The target was the flagellar secretion chaperone FliS: MYAQGIKEYQKVSTQTSIVDADPHRLVQLLFEGATSRISAAKGHIERKEYDKKSNQINSAINILGGLQESLNFDAGELAYNLERLYDYLIRRLFEANIRNDIGMLEEVNGLLMQIKSAWDEIRDQALQTMGNQRPA

The starting binder was a nanobody, numbered sequentially along its chain: QVQLVESGGGLVQAGGSLRLSCAASGFTSRIIFINWFRRAPGKEREFVAAIFWKDGETFYTDSVQGRFTISRDHAKNTVSLQMNSLRPEDTAVYYCAAQLPNVFSADPYWGQGTRVTVSA

Modelled complex:
Amino acid sequence: MYAQGIKEYQKVSTQTSIVDADPHRLVQLLFEGATSRISAAKGHIERKEYDKKSNQINSAINILGGLQESLNFDAGELAYNLERLYDYLIRRLFEANIRNDIGMLEEVNGLLMQIKSAWDEIRDQALQTMGNQRPA
Amino acid sequence: QVQLVESGGGLVQAGGSLRLSCAASGFTSRIIFINWFRRAPGKEREFVAAIFWKDGETFYTDSVQGRFTISRDHAKNTVSLQMNSLRPEDTAVYYCAAQLPNVFSADPYWGQGTRVTVSA
Repeated sequence: MYAQGIKEYQKVSTQTSIVDADPHRLVQLLFEGATSRISAAKGHIERKEYDKKSNQINSAINILGGLQESLNFDAGELAYNLERLYDYLIRRLFEANIRNDIGMLEEVNGLLMQIKSAWDEIRDQALQTMGNQRPA
Repeated sequence: QVQLVESGGGLVQAGGSLRLSCAASGFTSRIIFINWFRRAPGKEREFVAAIFWKDGETFYTDSVQGRFTISRDHAKNTVSLQMNSLRPEDTAVYYCAAQLPNVFSADPYWGQGTRVTVSA
């Protein structure tokens, strides 16, 4: 599902840091980054810090765009459904930004947390499998 | 190198029309959307219109809805803003900005702006 784009992202991280993160963990970090930025933007709206809010929302949009570009459509219908979901989330964030709408930000965060929860569940199974496949 | 170049600004009487253009070049990533912003004298930059590159969906600020139309030429990487029924309040420098996927930066790419003056 995230084969090509995640491998390219991991390759860049490996060239600039210690090789500690697997492709599953890198996607977890991107979800965490997006939700953290959306939460910060909510606070910025409440404090009327609109330039900081826009920076946070644009960063979240860019992260979701990267996740979307990383989809492997050879994985079938699930990848197409995720692409459409990312289209929705990006558009909703865009609308939230121009309207300063906290409710729209909360909606996006709620949906991202659902996706992240499902992604986290796959890690537990993958770790049991990867434990049998770990290098010596 | 990424470049955005606006054109089409000028002086027009109230009730008139102008067509702005934004030519985008040098992109290595897919454009998510292109915005038009404007800055009136003594005011902050404000959102005017946007078009999503993939499906062409458009958004407008309330004050221009029904008067302005944003469109794209997918093949030429250009975006146009058709401005009809212009009012003196539309007087501003108009900027285009492109948003691209980038997990490391929030910054859009900005053009240099084009001036629109609407006389009473």

Every structure and binding outcome described here was predicted by computer, and none was measured.

The first trial made the edit F52L in CDR2, and predicted affinity was lower. The binder's Phe52 had rested against Arg91 and Phe94 of FliS, whereas leucine reached only Arg91. Nearby, binder Phe59 traded its contact with target Arg91 for one with Ile98. The smaller side chain probably could not cover the surface that the flat ring had spanned, and Phe52 stayed.

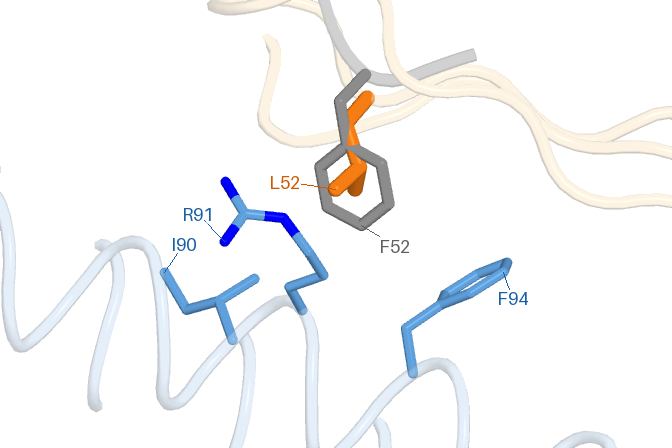
F52L beside FliS Ile90, Arg91 and Phe94, with the old side chain in gray, the new one in orange and target residues in blue. Each close-up shows one of several predicted models, with close polar atoms joined by dashes; some don't hold up in repeat predictions, and the text doesn't count them.

F59L, also in CDR2, lowered predicted affinity and was dropped. Phe59 had lain across target Arg91, Phe94 and Glu95, and leucine kept only Phe94. A new contact from binder Asn35 to that same phenylalanine did not compensate, which suggested that position 59 needed breadth as well as hydrophobicity.

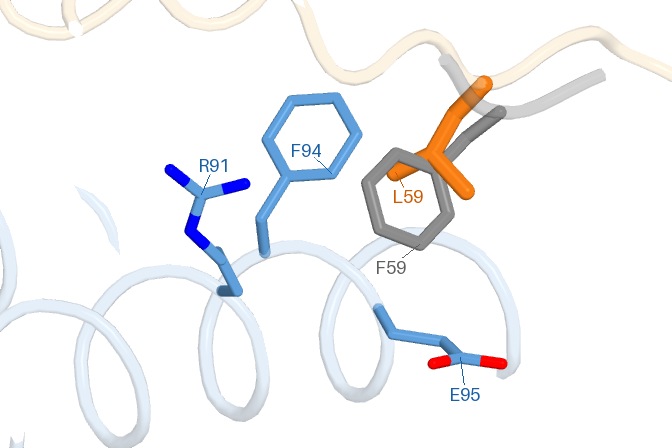
F59L with target Arg91, Phe94 and Glu95.

With S29R in CDR1, predicted affinity was higher. Serine had made no lasting contact with FliS, but the long, positively charged arginine formed a salt bridge with target Glu69. That new pairing was the likely source of the gain, and S29R became part of the parent sequence, the best design so far and the basis for further edits.

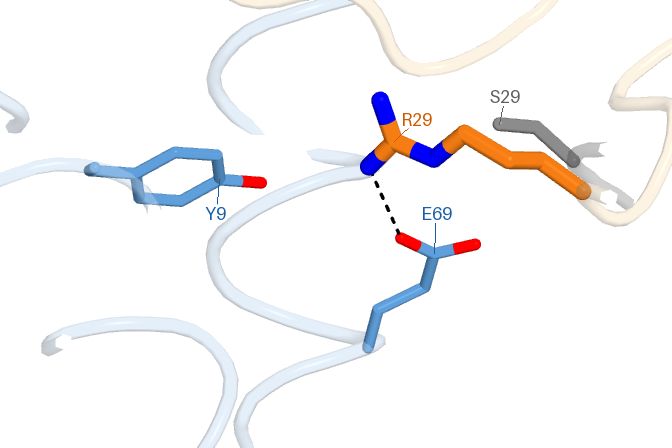
S29R with target Tyr9 and Glu69.

The combination I32T+F33R+F52L+F104R gave far lower predicted affinity, and the nanobody could no longer be placed reliably on FliS. In the parent sequence, Ile32 and Phe33 of CDR1 had met target Ile61, Phe33 and Phe52 had met target Phe94, and Phe104 of CDR3 had met target Val12 and Ser13. Replacing so much nonpolar surface, partly with charges, plausibly undermined the interface, though no single edit could be blamed. None was kept.

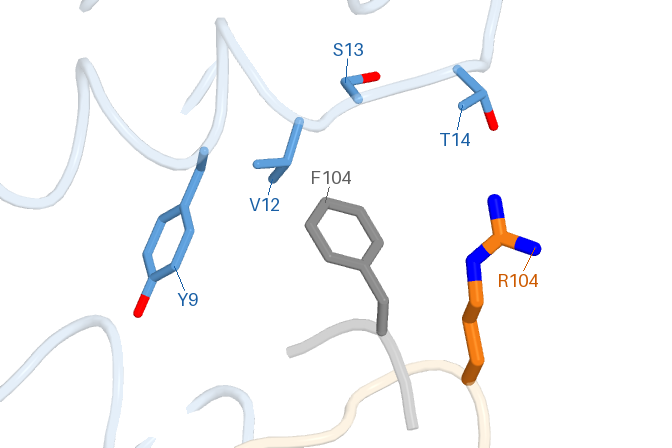
F104R near target Tyr9, Val12, Ser13 and Thr14, with the variant superimposed on the pose of the parent sequence.

N102T in CDR3 left predicted affinity lower and was set aside. Threonine preserved the backbone hydrogen bond that Asn102 had made to target Asn62. Elsewhere, however, binder Ile32, Phe104 and Ala106 lost touch with target Ile61, Ser13 and Asn58, respectively. Threonine branches close to the backbone and may have shifted how the loop sat.

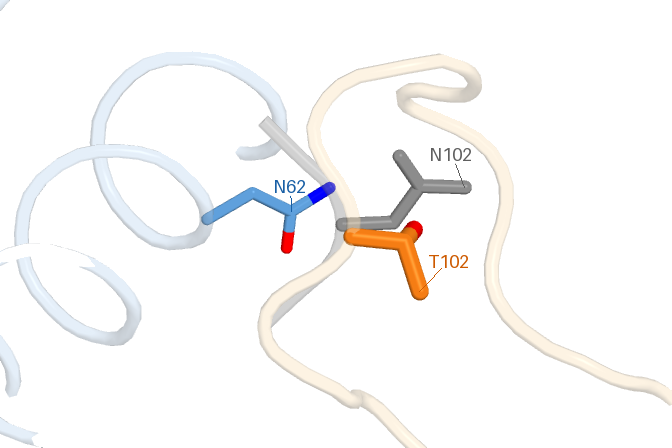
N102T with target Asn62.

N102D, at the same position, produced higher predicted affinity and was carried forward. The backbone hydrogen bond to target Asn62 was there before and after, and nothing new appeared. Aspartate keeps nearly the shape of asparagine while adding a negative charge, but the contacts did not explain the gain.

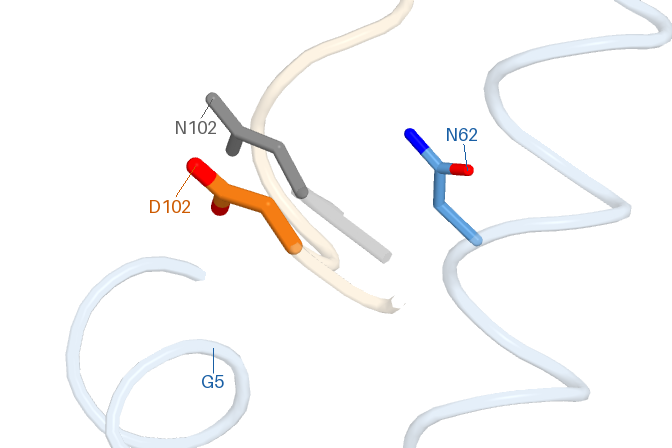
N102D with target Gly5 and Asn62.

Further along CDR3, A106E left predicted affinity about the same. Alanine had sat against target Asn55 and Ser59, while glutamate touched only Asn55 and found no salt bridge partner. This polar patch seemed to tolerate a longer, charged side chain without rewarding it, so the parent sequence kept Ala106.

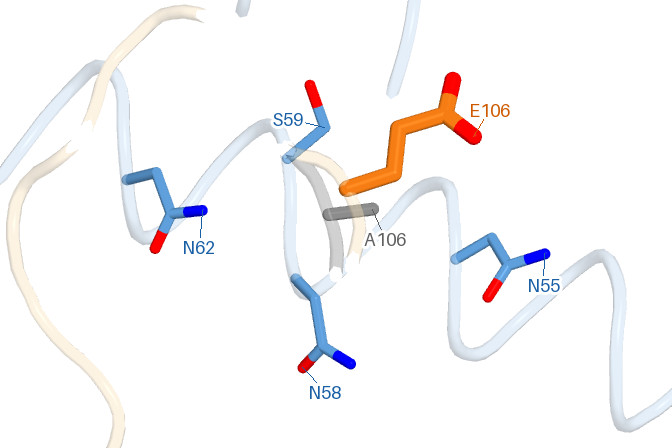
A106E with target Asn55, Asn58, Ser59 and Asn62.

For R29G+A50L+D55Y+F104R, predicted affinity was much lower. Gly29 gave up the salt bridge to target Glu69, although binder Arg30 took it over. In CDR2, Leu50 still touched target Phe94, but Tyr55 exchanged a salt bridge with target Arg91 for a hydrogen bond to Glu83 and packing against Glu83 and Asp87. Binder Phe52 and Lys54 also lost target Phe94 and Asp87, respectively. Arg104 only grazed target Val12, where phenylalanine had covered both Tyr9 and Val12. These losses probably added up, and the whole set was discarded.

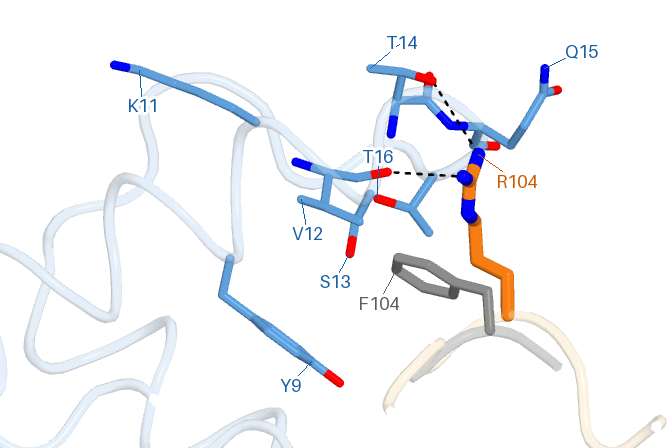
F104R with the target stretch that includes Tyr9, Lys11, Val12 and Ser13.

The CDR3 edit V103Q resulted in lower predicted affinity. Valine had nestled against target Tyr9 and Ile63, and glutamine held on to Tyr9 alone. A polar amide was presumably a poor partner for the hydrocarbon side chain of Ile63, and Val103 remained.

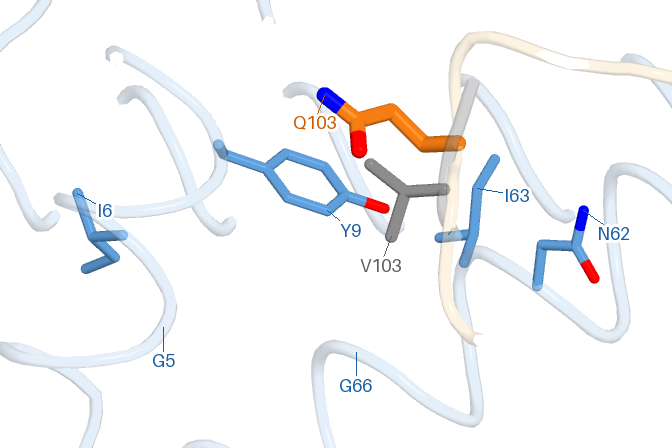
V103Q among target residues including Tyr9, Asn62 and Ile63.

R29S, a return to the starting residue, lowered predicted affinity. Serine merely brushed target Glu69, where arginine had formed a salt bridge. Having now been tested alone in both directions, this exchange gave good reason to think the charge pair mattered. Arg29 stayed in the parent sequence.

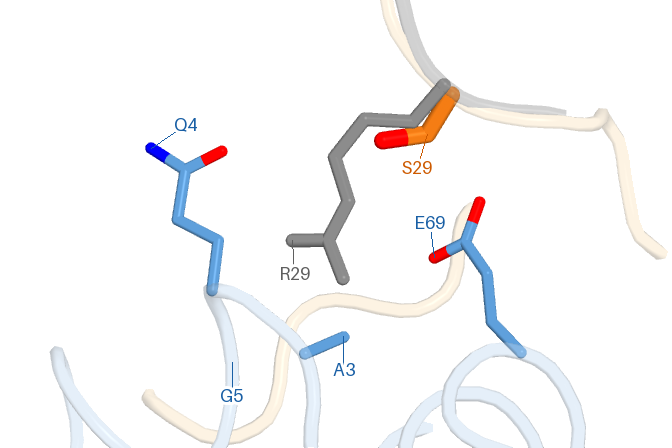
R29S with target Ala3, Gln4, Gly5 and Glu69.

Next came I32L+K54R+F104N+P108L, for which predicted affinity was higher. Leu32 settled against target Ile61, which isoleucine had only skimmed in the parent sequence. Arg54 retained the lysine's salt bridges to target Glu83 and Asp87, with its packing moving from Asp87 to Glu83. Asn104 stayed against target Tyr9 and Val12 and added a hydrogen bond to the backbone of Glu8, something a phenylalanine side chain cannot offer. Leu108 in CDR3, like the proline before it, had no persistent partner.

The binder's rings rearranged too: Phe33 moved from target Ile61 to Ile90, Phe52 moved from target Phe94 to Asp87, and Phe59 picked up target Arg91. Closer packing and the added hydrogen bond were plausible contributors, but no edit was isolated. All four entered the parent sequence.

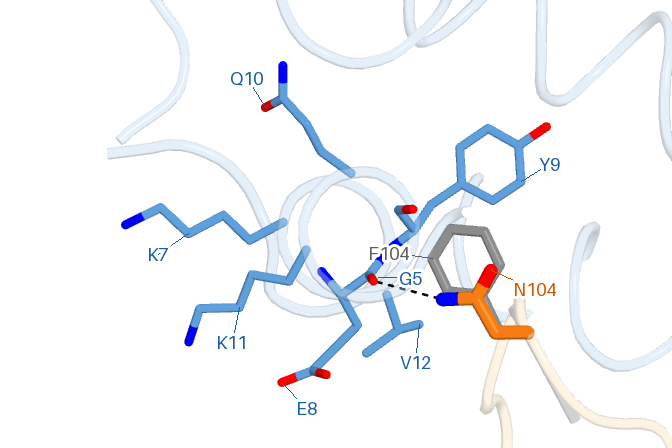
F104N with the target segment containing Glu8, Tyr9 and Val12.

L32P+L100V+V103A+S105K sent predicted affinity far lower and was not retained. Pro32 lost target Ile61. In CDR3, Leu100 and Ser105 had made backbone hydrogen bonds to target Asn62, which their replacements scarcely reached. Val103 had filled a niche lined by target Gly5, Tyr9, Leu30 and Ile63, while the smaller alanine made only a glancing contact with Val12. The loop appeared to have lost its polar and nonpolar anchors together, though each edit's share was unknown.

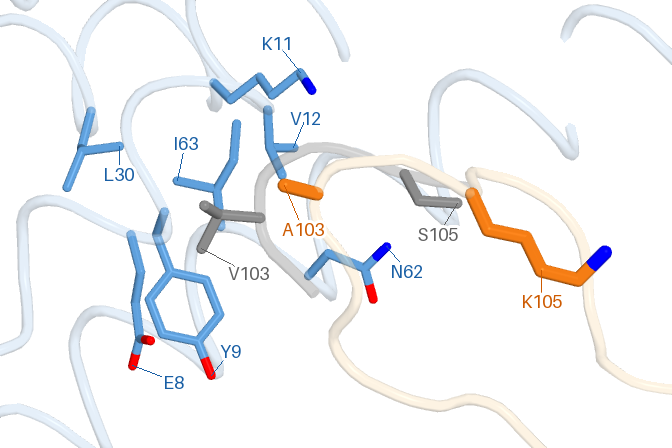
V103A+S105K with target residues including Tyr9, Val12, Leu30, Asn62 and Ile63.

With L32G+F52P+L100T+S105T, predicted affinity was much lower, and no trustworthy bound arrangement emerged. In the parent sequence, Leu32 had touched target Ile61, Phe52 had lain on target Asp87, Ile90 and Arg91, and Leu100 and Ser105 had bonded through their backbones to target Asn62. Glycine and proline remove bulk and alter backbone preferences, so the loops may have changed shape, but there were no dependable new contacts to confirm this. The parent sequence stood.

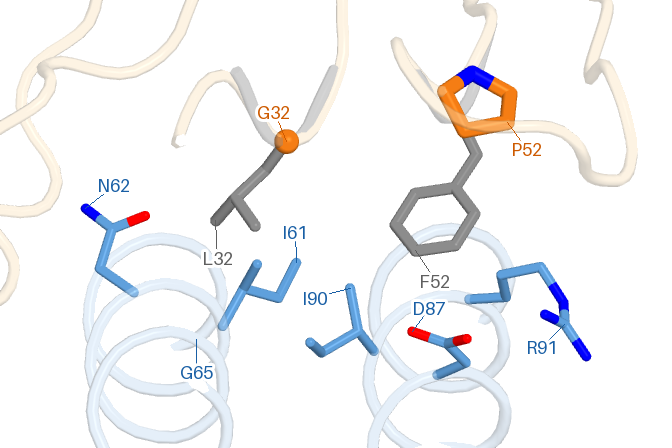
F52P+L32G near target Ile61, Asp87, Ile90 and Arg91, with the variant superimposed on the pose of the parent sequence.

E57K+F59Y+P101I+D102E made little difference to predicted affinity. Lys57 in CDR2 still leaned on target Arg91 but lost the glutamate's salt bridge. Tyr59 preserved the ring's contacts with target Arg91, Phe94 and Ile98, and Ile101 in CDR3 covered target Gly65 and Glu69 as proline had. Glu102 made a backbone hydrogen bond to target Asn62, which Asp102 by then hardly touched. Elsewhere, binder Arg54 gained target Gln68, while binder Arg29 lost its salt bridge and Arg30 its hydrogen bonds to target Gly65 and Gln68. Gains and losses may have cancelled, and the edits were not adopted.

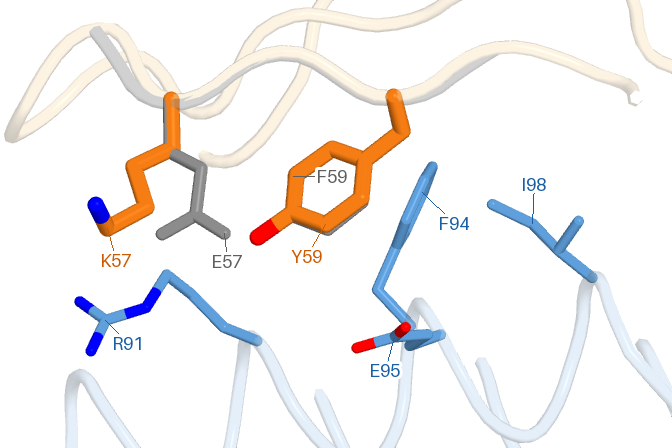
F59Y+E57K with target Arg91, Phe94, Glu95 and Ile98.

After V103L, predicted affinity was essentially unchanged. Leucine kept target Tyr9, Leu30 and Ile63 and exchanged Gly5 for Ile6, while binder Asp102 regained its backbone hydrogen bond to target Asn62. The niche apparently accepted a slightly larger side chain provided it was nonpolar, consistent with the earlier glutamine result. Valine was retained.

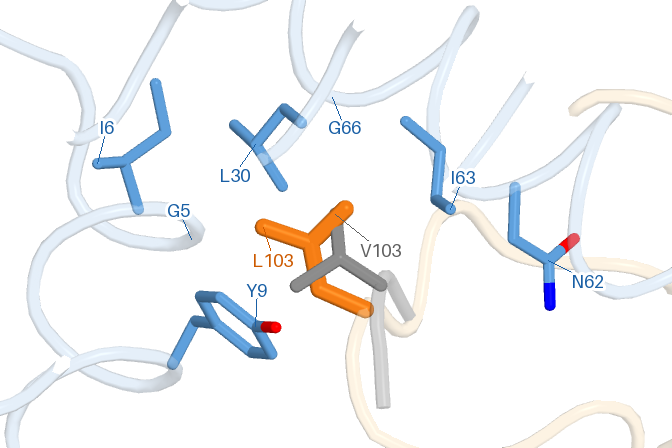
V103L with target residues including Gly5, Ile6, Tyr9, Leu30 and Ile63.

R54Q in CDR2 left predicted affinity roughly level with that of the parent sequence. Arginine had formed salt bridges with target Glu83 and Asp87, and glutamine made only faint contact with Asp87. The contacts did not explain why this cost so little, although charge pairs can gain little over interacting with water. Arg54 was kept.

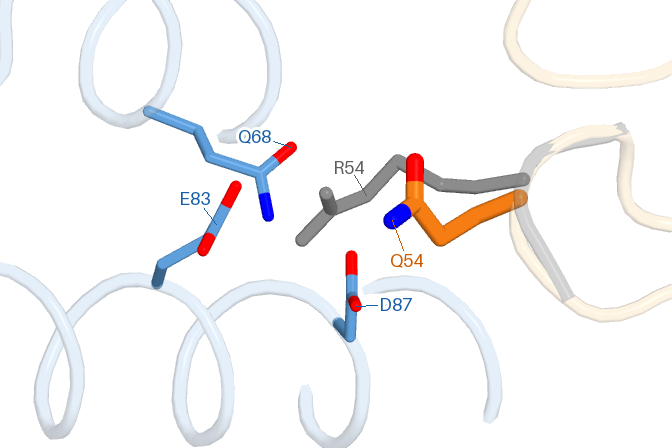
R54Q with target Gln68, Glu83 and Asp87.

The best design overall carried S29R+I32L+K54R+N102D+F104N+P108L. Its predicted affinity was far higher than that of the starting nanobody, and its interface was modelled with confidence.

Its sequence was: QVQLVESGGGLVQAGGSLRLSCAASGFTRRILFINWFRRAPGKEREFVAAIFWRDGETFYTDSVQGRFTISRDHAKNTVSLQMNSLRPEDTAVYYCAAQLPDVNSADLYWGQGTRVTVSA

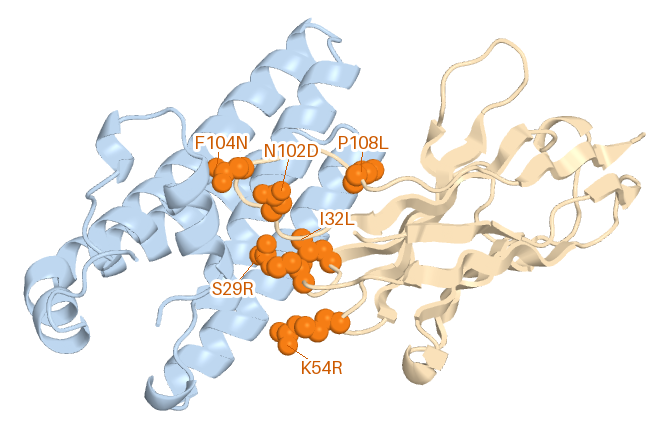
The whole final complex, with FliS in pale blue, the nanobody in pale orange and the side chains that differ from the start as orange spheres.

Taken together, the predictions favored a binder that covered the helical FliS surface at Ile90, Arg91, Phe94 and Ile98 with aromatic rings, supplied by Phe33, Phe52, Phe59 and the framework's Phe47. Leucine was a poorer substitute at 52 and 59, while tyrosine at 59 was tolerated within a group of edits. CDR3 did best with valine or leucine at 103, facing target Tyr9, Leu30 and Ile63. The favored loop also hydrogen bonded to target Asn62 through Gln99 and the backbones of Leu100 and Ser105, with aspartate preferred to asparagine or threonine at 102.

Among the charges, the clearest predicted benefit came from binder Arg29 opposite target Glu69. Binder Asp55 and Glu57 paired with target Arg91 but were never tested alone, and the salt bridges from position 54 appeared dispensable. The binder's Leu32 and Asn104 were favored only as part of a combination. The predictions argued against shrinking the CDR2 rings, putting a polar side chain at 103, removing Arg29, or combining edits that stripped nonpolar contacts or drew the CDR3 backbone away from target Asn62.